The binder, a nanobody, covers a patch of the quinol monooxygenase YgiN from Saccharothrix where the acidic end of a helix runs through a proline-glycine loop into a strand. A neighbouring loop adds a valine and an aspartate to this surface.

Target sequence: MSILVRVEVTVPEAQLDEFRELAEKLTTAIEDEPGTIRYRWFTGKDPSMFVLIEEFVDEDAALDHNRNCGALLEKIATVSTVTRNDVYGTLSDDIKRELESKQGKFTFAPLFD

Starting nanobody: DVQLVESGGGLVQPGGSLRLSCAASESIFVGYNAAWYRQGPGEQRELVAVISPRGNPYYADSVKGRFTISRDNAKNMVYLLMSNLRPEDTAVYYCNRLDGGPWGQGTQVTVSS

Here is the predicted structure of the unmutated complex.
Amino acid sequence: MSILVRVEVTVPEAQLDEFRELAEKLTTAIEDEPGTIRYRWFTGKDPSMFVLIEEFVDEDAALDHNRNCGALLEKIATVSTVTRNDVYGTLSDDIKRELESKQGKFTFAPLFD
Amino acid sequence: DVQLVESGGGLVQPGGSLRLSCAASESIFVGYNAAWYRQGPGEQRELVAVISPRGNPYYADSVKGRFTISRDNAKNMVYLLMSNLRPEDTAVYYCNRLDGGPWGQGTQVTVSS
Repeated sequence: MSILVRVEVTVPEAQLDEFRELAEKLTTAIEDEPGTIRYRWFTGKDPSMFVLIEEFVDEDAALDHNRNCGALLEKIATVSTVTRNDVYGTLSDDIKRELESKQGKFTFAPLFD
Repeated sequence: DVQLVESGGGLVQPGGSLRLSCAASESIFVGYNAAWYRQGPGEQRELVAVISPRGNPYYADSVKGRFTISRDNAKNMVYLLMSNLRPEDTAVYYCNRLDGGPWGQGTQVTVSS
């Protein structure tokens, strides 16, 4: 079962250039990740708001992304604020509890098999 | 229109080896994950192996240690070396990008017991 993730962030105007550089580096870094199906950044009318759409072949692939991109993920977190993180798919109970214990993070299980 | 042509399938005894090839009419794999899928009789198409743009592989548990995926970006080719074949590997094998695309006709692999 693939794992789909939607991450919504806001970025202060003064940090937009650095954020864009780091987002591009992340998009290049996932070229090492065979389990990452999709990794795309989007913007809308609010110039400070960005959405990342991620898709992974399974939960282990999502965890591998966190390991592969750990340093970049730490750095981009210094210039942005995650305002919502929605995770869709079949997650282990431990990961589901960990995510649901945090504000702004929501998990959604498949309605159908 | 992009075309994918799978080849290298055939009839083989259990324990045998085959090397599948995937030729793309355009440079569709550069910068993307390339994948092999298979579909057995009466089954849904399933992911077998993925190779990232930088050459990192992923394998389904059922084929780990027996199959090797590789790519040649200059020739727009993706390969699957299958060793120690089993009757349950009998299927039509397809290549594609992991994020999707048009399907070729596939190449039949039959492992006779």

Residues are numbered sequentially along each chain, not by an antibody scheme. All structures and outcomes here are computed predictions, and none has been tested experimentally.

At the start, the nanobody's CDR2 lies along target E31, D32 and P34, and CDR1 reaches the backbone on either side of that proline. Binder L98 in CDR3 rests on target I37 and V57, and framework L47 also touches that valine. Each design makes one or two replacements in the best design so far.

The first design combines N33L in CDR1 with P53S in CDR2. Binder N33 hydrogen bonds to the backbone of target E33 and T36 and touches P34, while binder P53 lies against target E31. The pair is predicted to be very damaging, and no reliable binding pose emerges. Lost hydrogen bonds, a bulkier side chain or a looser CDR2 could each contribute, but their effects cannot be separated.

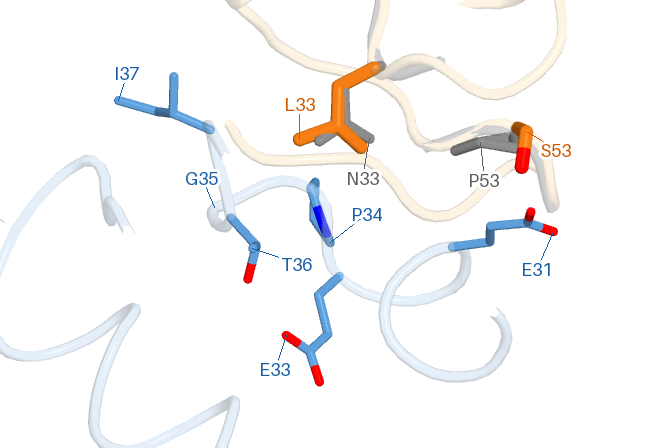
N33L and P53S laid onto the earlier pose, with old side chains gray, new ones orange, and target E31 and E33 through I37 blue. In every panel, a dashed line is a polar contact in that particular model; some don't hold up in repeat predictions, and the text doesn't count them.

V50L lengthens a CDR2 side chain that sits against target P34. Computed binding goes down sharply. The nanobody has no well-defined placement, perhaps because the space beside the proline cannot take even one more carbon.

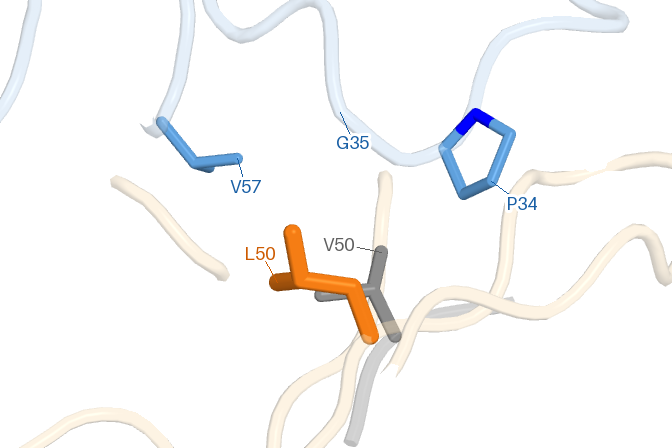
V50L beside target P34, G35 and V57.

Another design pairs V50Y with S52A. Binder V50 touches target P34, and binder S52, also in CDR2, hydrogen bonds to the backbone of target E31 while lying against D32 and P34. This design is predicted to bind far worse. Its pose is too uncertain to read contacts from. The tyrosine may crowd the target loop, and alanine lacks the serine's hydroxyl, so either could be responsible.

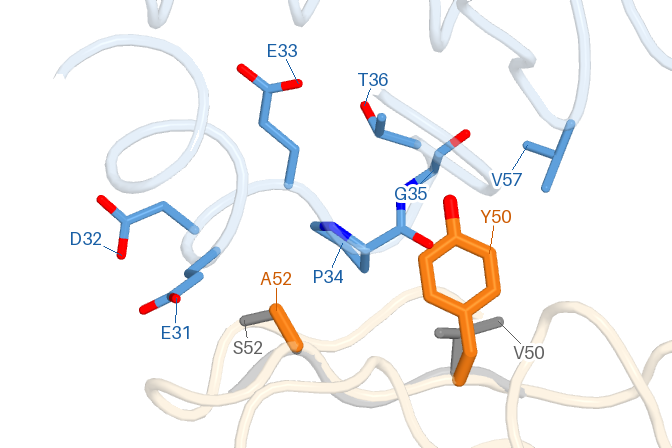
V50Y and S52A laid onto the earlier pose, with target E31 through T36 and V57.

S52L alone puts a branched hydrocarbon in place of the serine that meets target E31, D32 and P34. It is expected to hurt badly, and the complex has no dependable arrangement. Leucine probably fits poorly against the polar end of the helix, where it needs more room and offers no side-chain hydrogen bond.

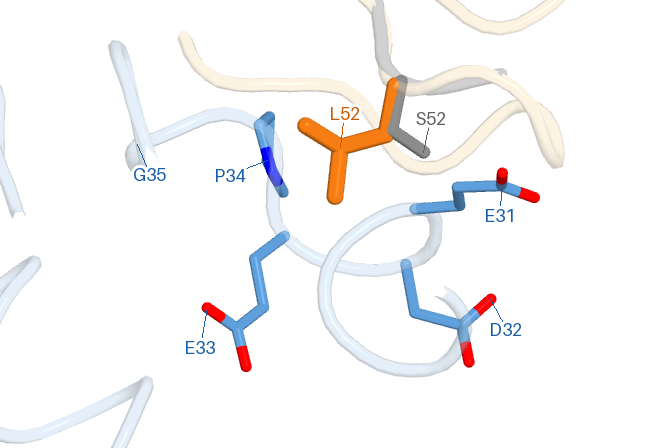
S52L laid onto the earlier pose, near target E31 through G35.

V50S exchanges the valine resting on target P34 for a small polar residue. The replacement is predicted to be advantageous and is carried forward. Binder S50 now hydrogen bonds to the backbone of target P34, and binder L98 gains a contact with target G35. A proline has a nonpolar ring, but also a carbonyl that can accept a hydrogen bond. Serine seems to use that carbonyl while letting the loop sit closer.

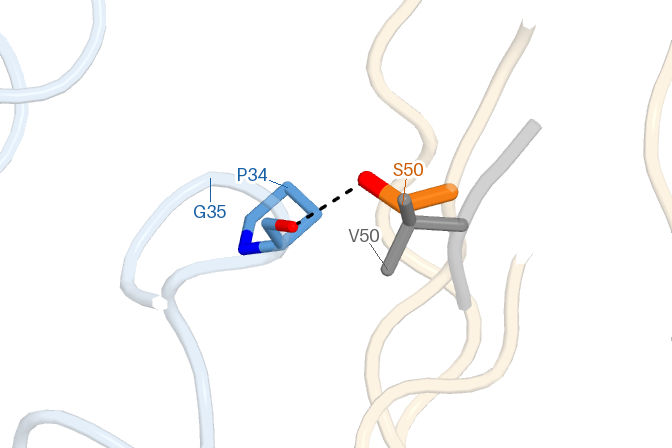
V50S next to target P34 and G35.

With S50 in place, S52D changes a serine that at this stage lies against target D32 and P34. The change is predicted to be very harmful, leaving no trustworthy pose. A likely reason is that it brings a carboxylate up to the target's acidic run of E31, D32 and E33, although its added size may matter as well.

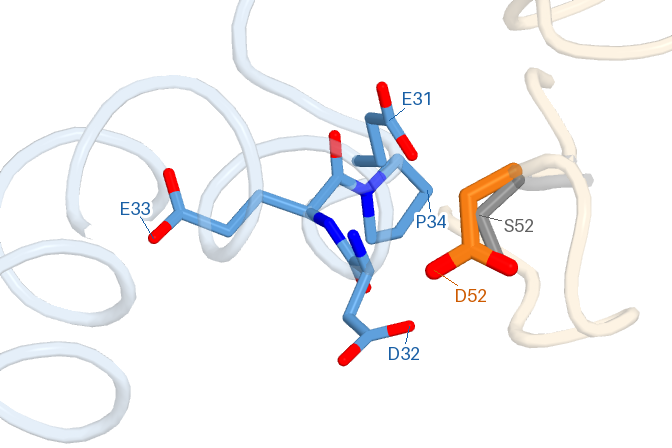
S52D laid onto the earlier pose, facing target E31, D32, E33 and P34.

R54N and L98Y alter two loops together. Binder R54 in CDR2 touches target D32 and forms a salt bridge with it, and binder L98 covers target G35, I37 and V57. Computed binding falls steeply, and the nanobody cannot be placed with confidence. Tyrosine may be too large for the leucine's site, or losing the charge pair may be costly here. This design does not tell them apart.

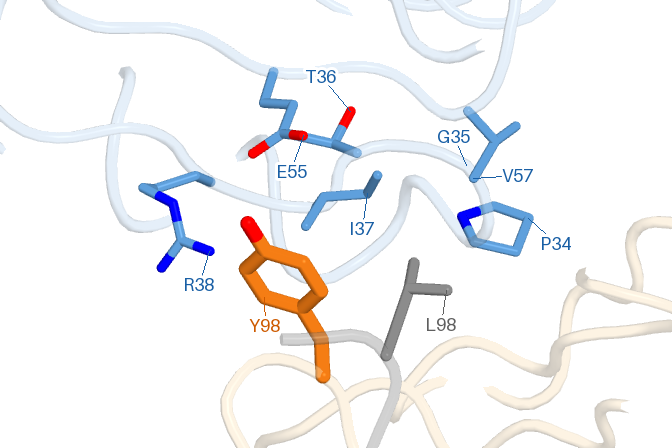
L98Y laid onto the earlier pose, among target residues including G35, I37, R38 and V57.

P57V replaces a CDR2 proline that only grazes target P34. The design is predicted to bind better and becomes the best design so far. The new valine is just as marginal to the interface, so the contacts do not explain the gain. An effect on the backbone of CDR2 is possible.

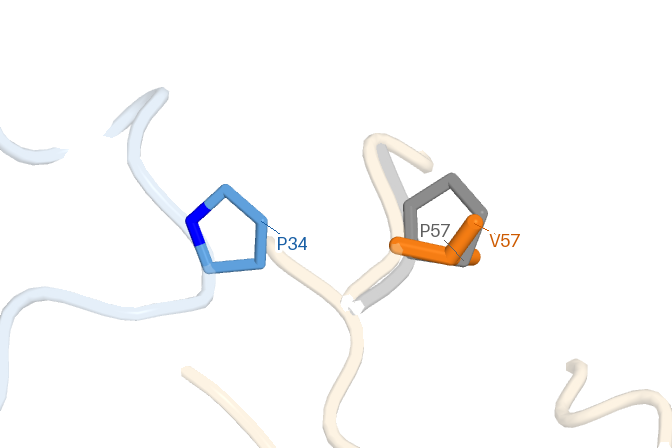
P57V in the binder, near target P34.

N33V removes the CDR1 asparagine that touches target P34 and hydrogen bonds to the backbone of target E33 and T36. Computed binding goes up, and the replacement is kept. Binder V33 still rests on the proline, without those hydrogen bonds. Elsewhere, binder S52 gains a hydrogen bond to the backbone of target D32, and binder P53 comes against the same residue. A compact nonpolar group may suit the proline ring and let CDR2 settle on the helix end. The asparagine's bonds thus appear dispensable, at least in this background.

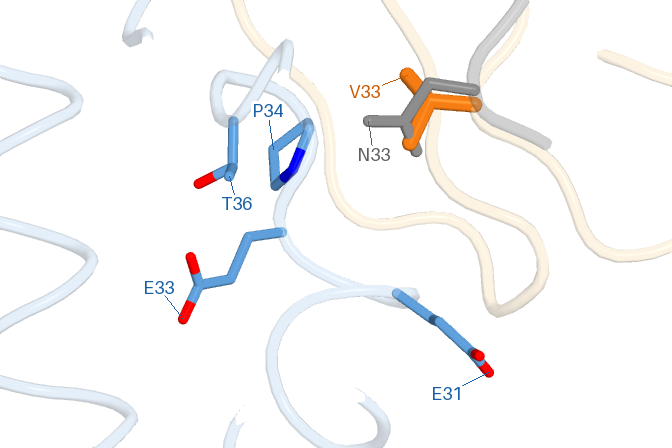
N33V with target E31, E33, P34 and T36.

S50W puts tryptophan where serine hydrogen bonds to the backbone of target P34. This is expected to hurt greatly. No convincing pose remains, which fits the idea that binder position 50 has little room, as the earlier leucine also suggests.

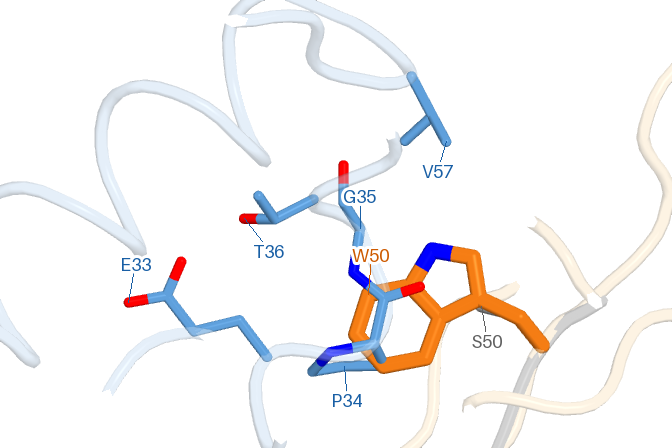
S50W laid onto the earlier pose, by target E33 through T36 and V57.

S52G strips the side chain from a serine that now hydrogen bonds to both the backbone and the side chain of target D32, and touches target D32 and P34. The design is predicted to bind much worse. Glycine makes only faint contact with those two residues, and the hydrogen bonds are gone. Smallness alone seems insufficient here: the hydroxyl probably matters, and glycine may also make the loop too flexible.

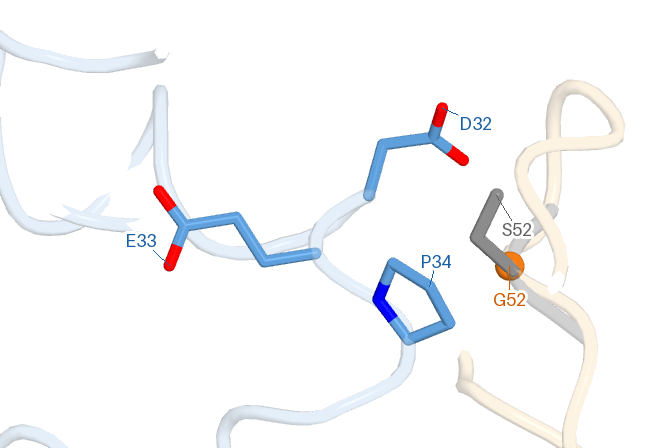
S52G opposite target D32, E33 and P34.

Y58F in CDR2 comes together with D99E in CDR3. Binder Y58 lies across target P34, V57 and D58 and hydrogen bonds to that aspartate, whereas binder D99 just brushes target I37 and R38. The combination is predicted to be harmful. Phenylalanine keeps the ring contacts but loses the hydrogen bond, binder E99 hardly reaches target I37, and binder S52 loses its contact with target P34. The missing hydroxyl is a plausible cause, though a share for D99E cannot be excluded.

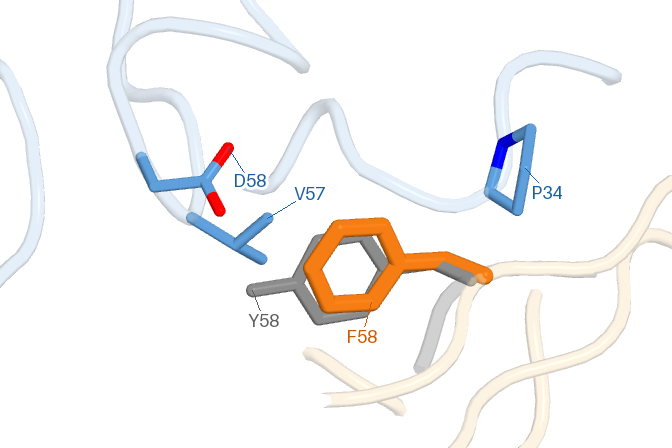
Y58F against target P34, V57 and D58.

Y32K and R54S are made together. Binder Y32 in CDR1 has no consistent contact with the target, while binder R54 by now lies against target D32 and hydrogen bonds to it through the binder's backbone. The pair is expected to help, and both replacements enter the best design so far. Binder S54 keeps the backbone bond and adds a side-chain hydrogen bond to target D32, while binder K32 finds no lasting partner. A short hydroxyl donor may suit this aspartate, but the lysine could also contribute, for example through distant attraction to the acidic patch.

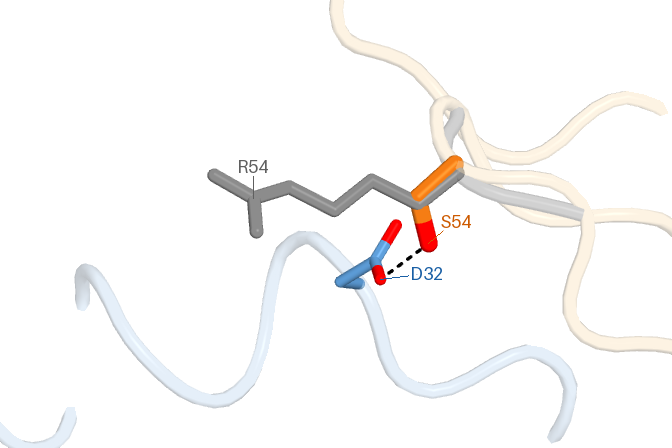
R54S beside target D32.

S52N and Y58W enlarge two CDR2 residues. Binder S52 touches target D32 and hydrogen bonds to its backbone and side chain, and binder Y58 spans target P34, V57 and D58, with a hydrogen bond to D58. Together they are predicted to be severely damaging, with no clear pose to inspect. Asparagine may be too long for the serine's place, and tryptophan cannot put a donor where the tyrosine hydroxyl sits. Neither is tested alone.

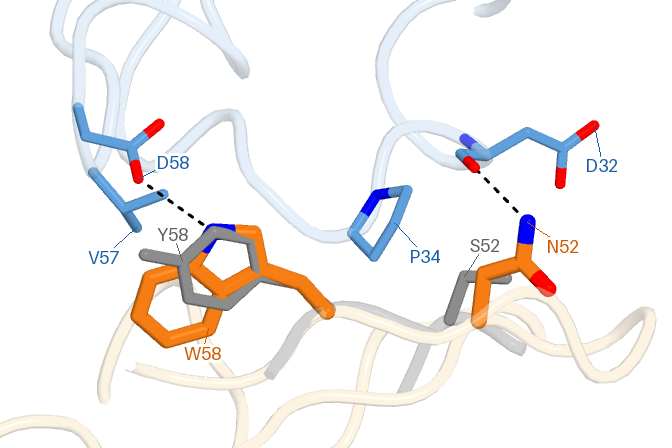
Y58W and S52N with target D32, P34, V57 and D58.

P53K replaces the CDR2 proline that rests on target D32. Computed binding goes down, even though the lysine forms a salt bridge with target E31. A surface charge pair competes with water, and it may not repay the loss of the proline's close fit and its restraint on the loop.

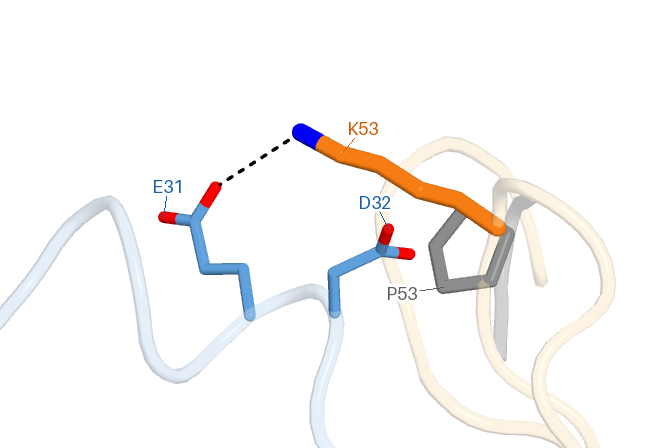
P53K near target E31 and D32.

A further design combines S50L with P53K. Binder S50 hydrogen bonds to the backbone of target P34, and binder P53 touches target D32. This design is predicted to bind far worse, and its placement is unresolved. Since P53K alone costs less, the leucine probably adds to the damage, in keeping with the other large residues at binder position 50.

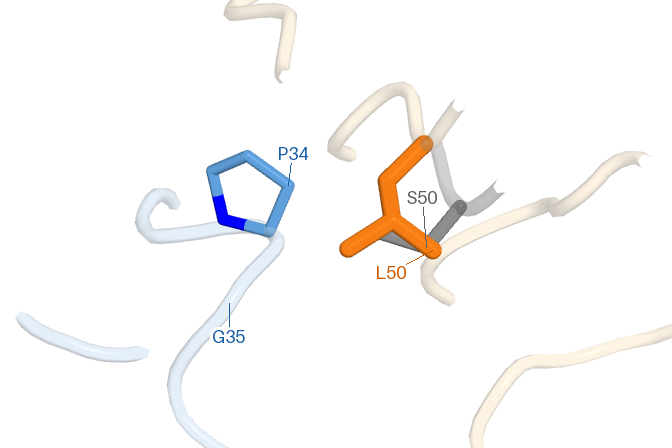
S50L next to target P34 and G35.

L98N puts an amide of similar size in place of the CDR3 leucine that covers target G35, I37 and V57. The replacement is expected to hurt. Asparagine hydrogen bonds to the backbone of target T36 but gives up the leucine's contacts, which suggests that covering these nonpolar side chains is worth more than the new bond.

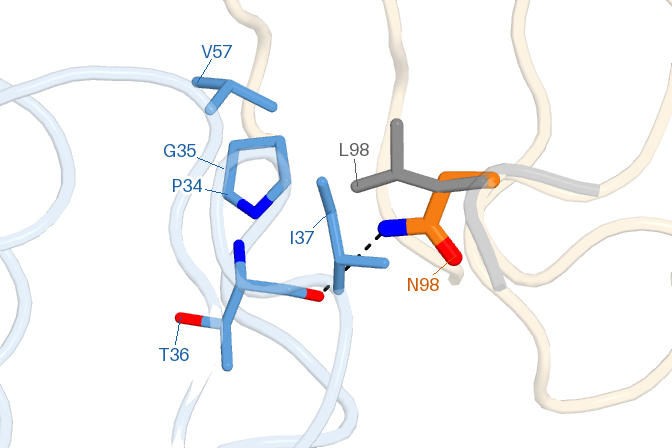
L98N among target P34, G35, T36, I37 and V57.

The best design overall carries Y32K, N33V, V50S, R54S and P57V. It is predicted to bind far better than the starting nanobody, and its interface is modelled with confidence.

Final sequence: DVQLVESGGGLVQPGGSLRLSCAASESIFVGKVAAWYRQGPGEQRELVASISPSGNVYYADSVKGRFTISRDNAKNMVYLLMSNLRPEDTAVYYCNRLDGGPWGQGTQVTVSS

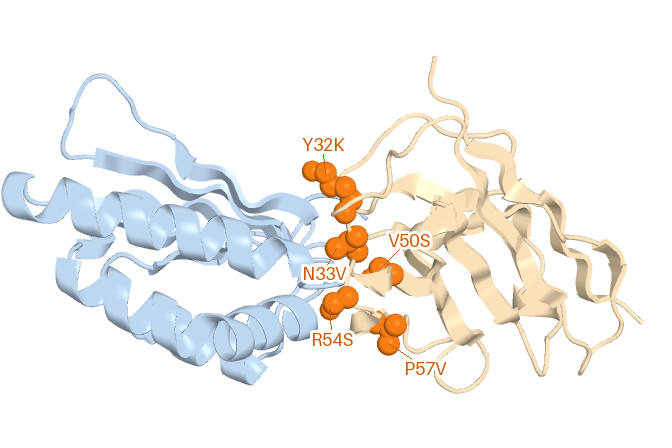
The whole final complex, with the target pale blue, the binder pale orange and the side chains that differ from the start as orange spheres.

Against this target, the predictions favor a binder that surrounds target P34 and offers short hydrogen-bond donors to target D32. Binder V33, N56 and Y58 lie against the proline, and a serine at binder position 50 bonds to its backbone. Binder S52, S54 and N56 hydrogen bond to the aspartate, with P53 resting against it. On the nonpolar side, the predictions favor leucine at binder position 98 over target G35, I37 and V57, next to framework L47. They also lean toward tyrosine at binder position 58, whose hydroxyl reaches target D58. Binder L47 and N56 are never varied, so their roles rest on modelled contacts alone, and valine at binder position 57 is favored without a clear structural reason.

The clearest things to avoid are bulk at binder position 50 and any departure from serine at binder position 52, where larger, acidic and smaller residues all come with much poorer predicted binding. The predictions also disfavor trading the close nonpolar contacts of binder P53 or L98 for a new salt bridge or hydrogen bond.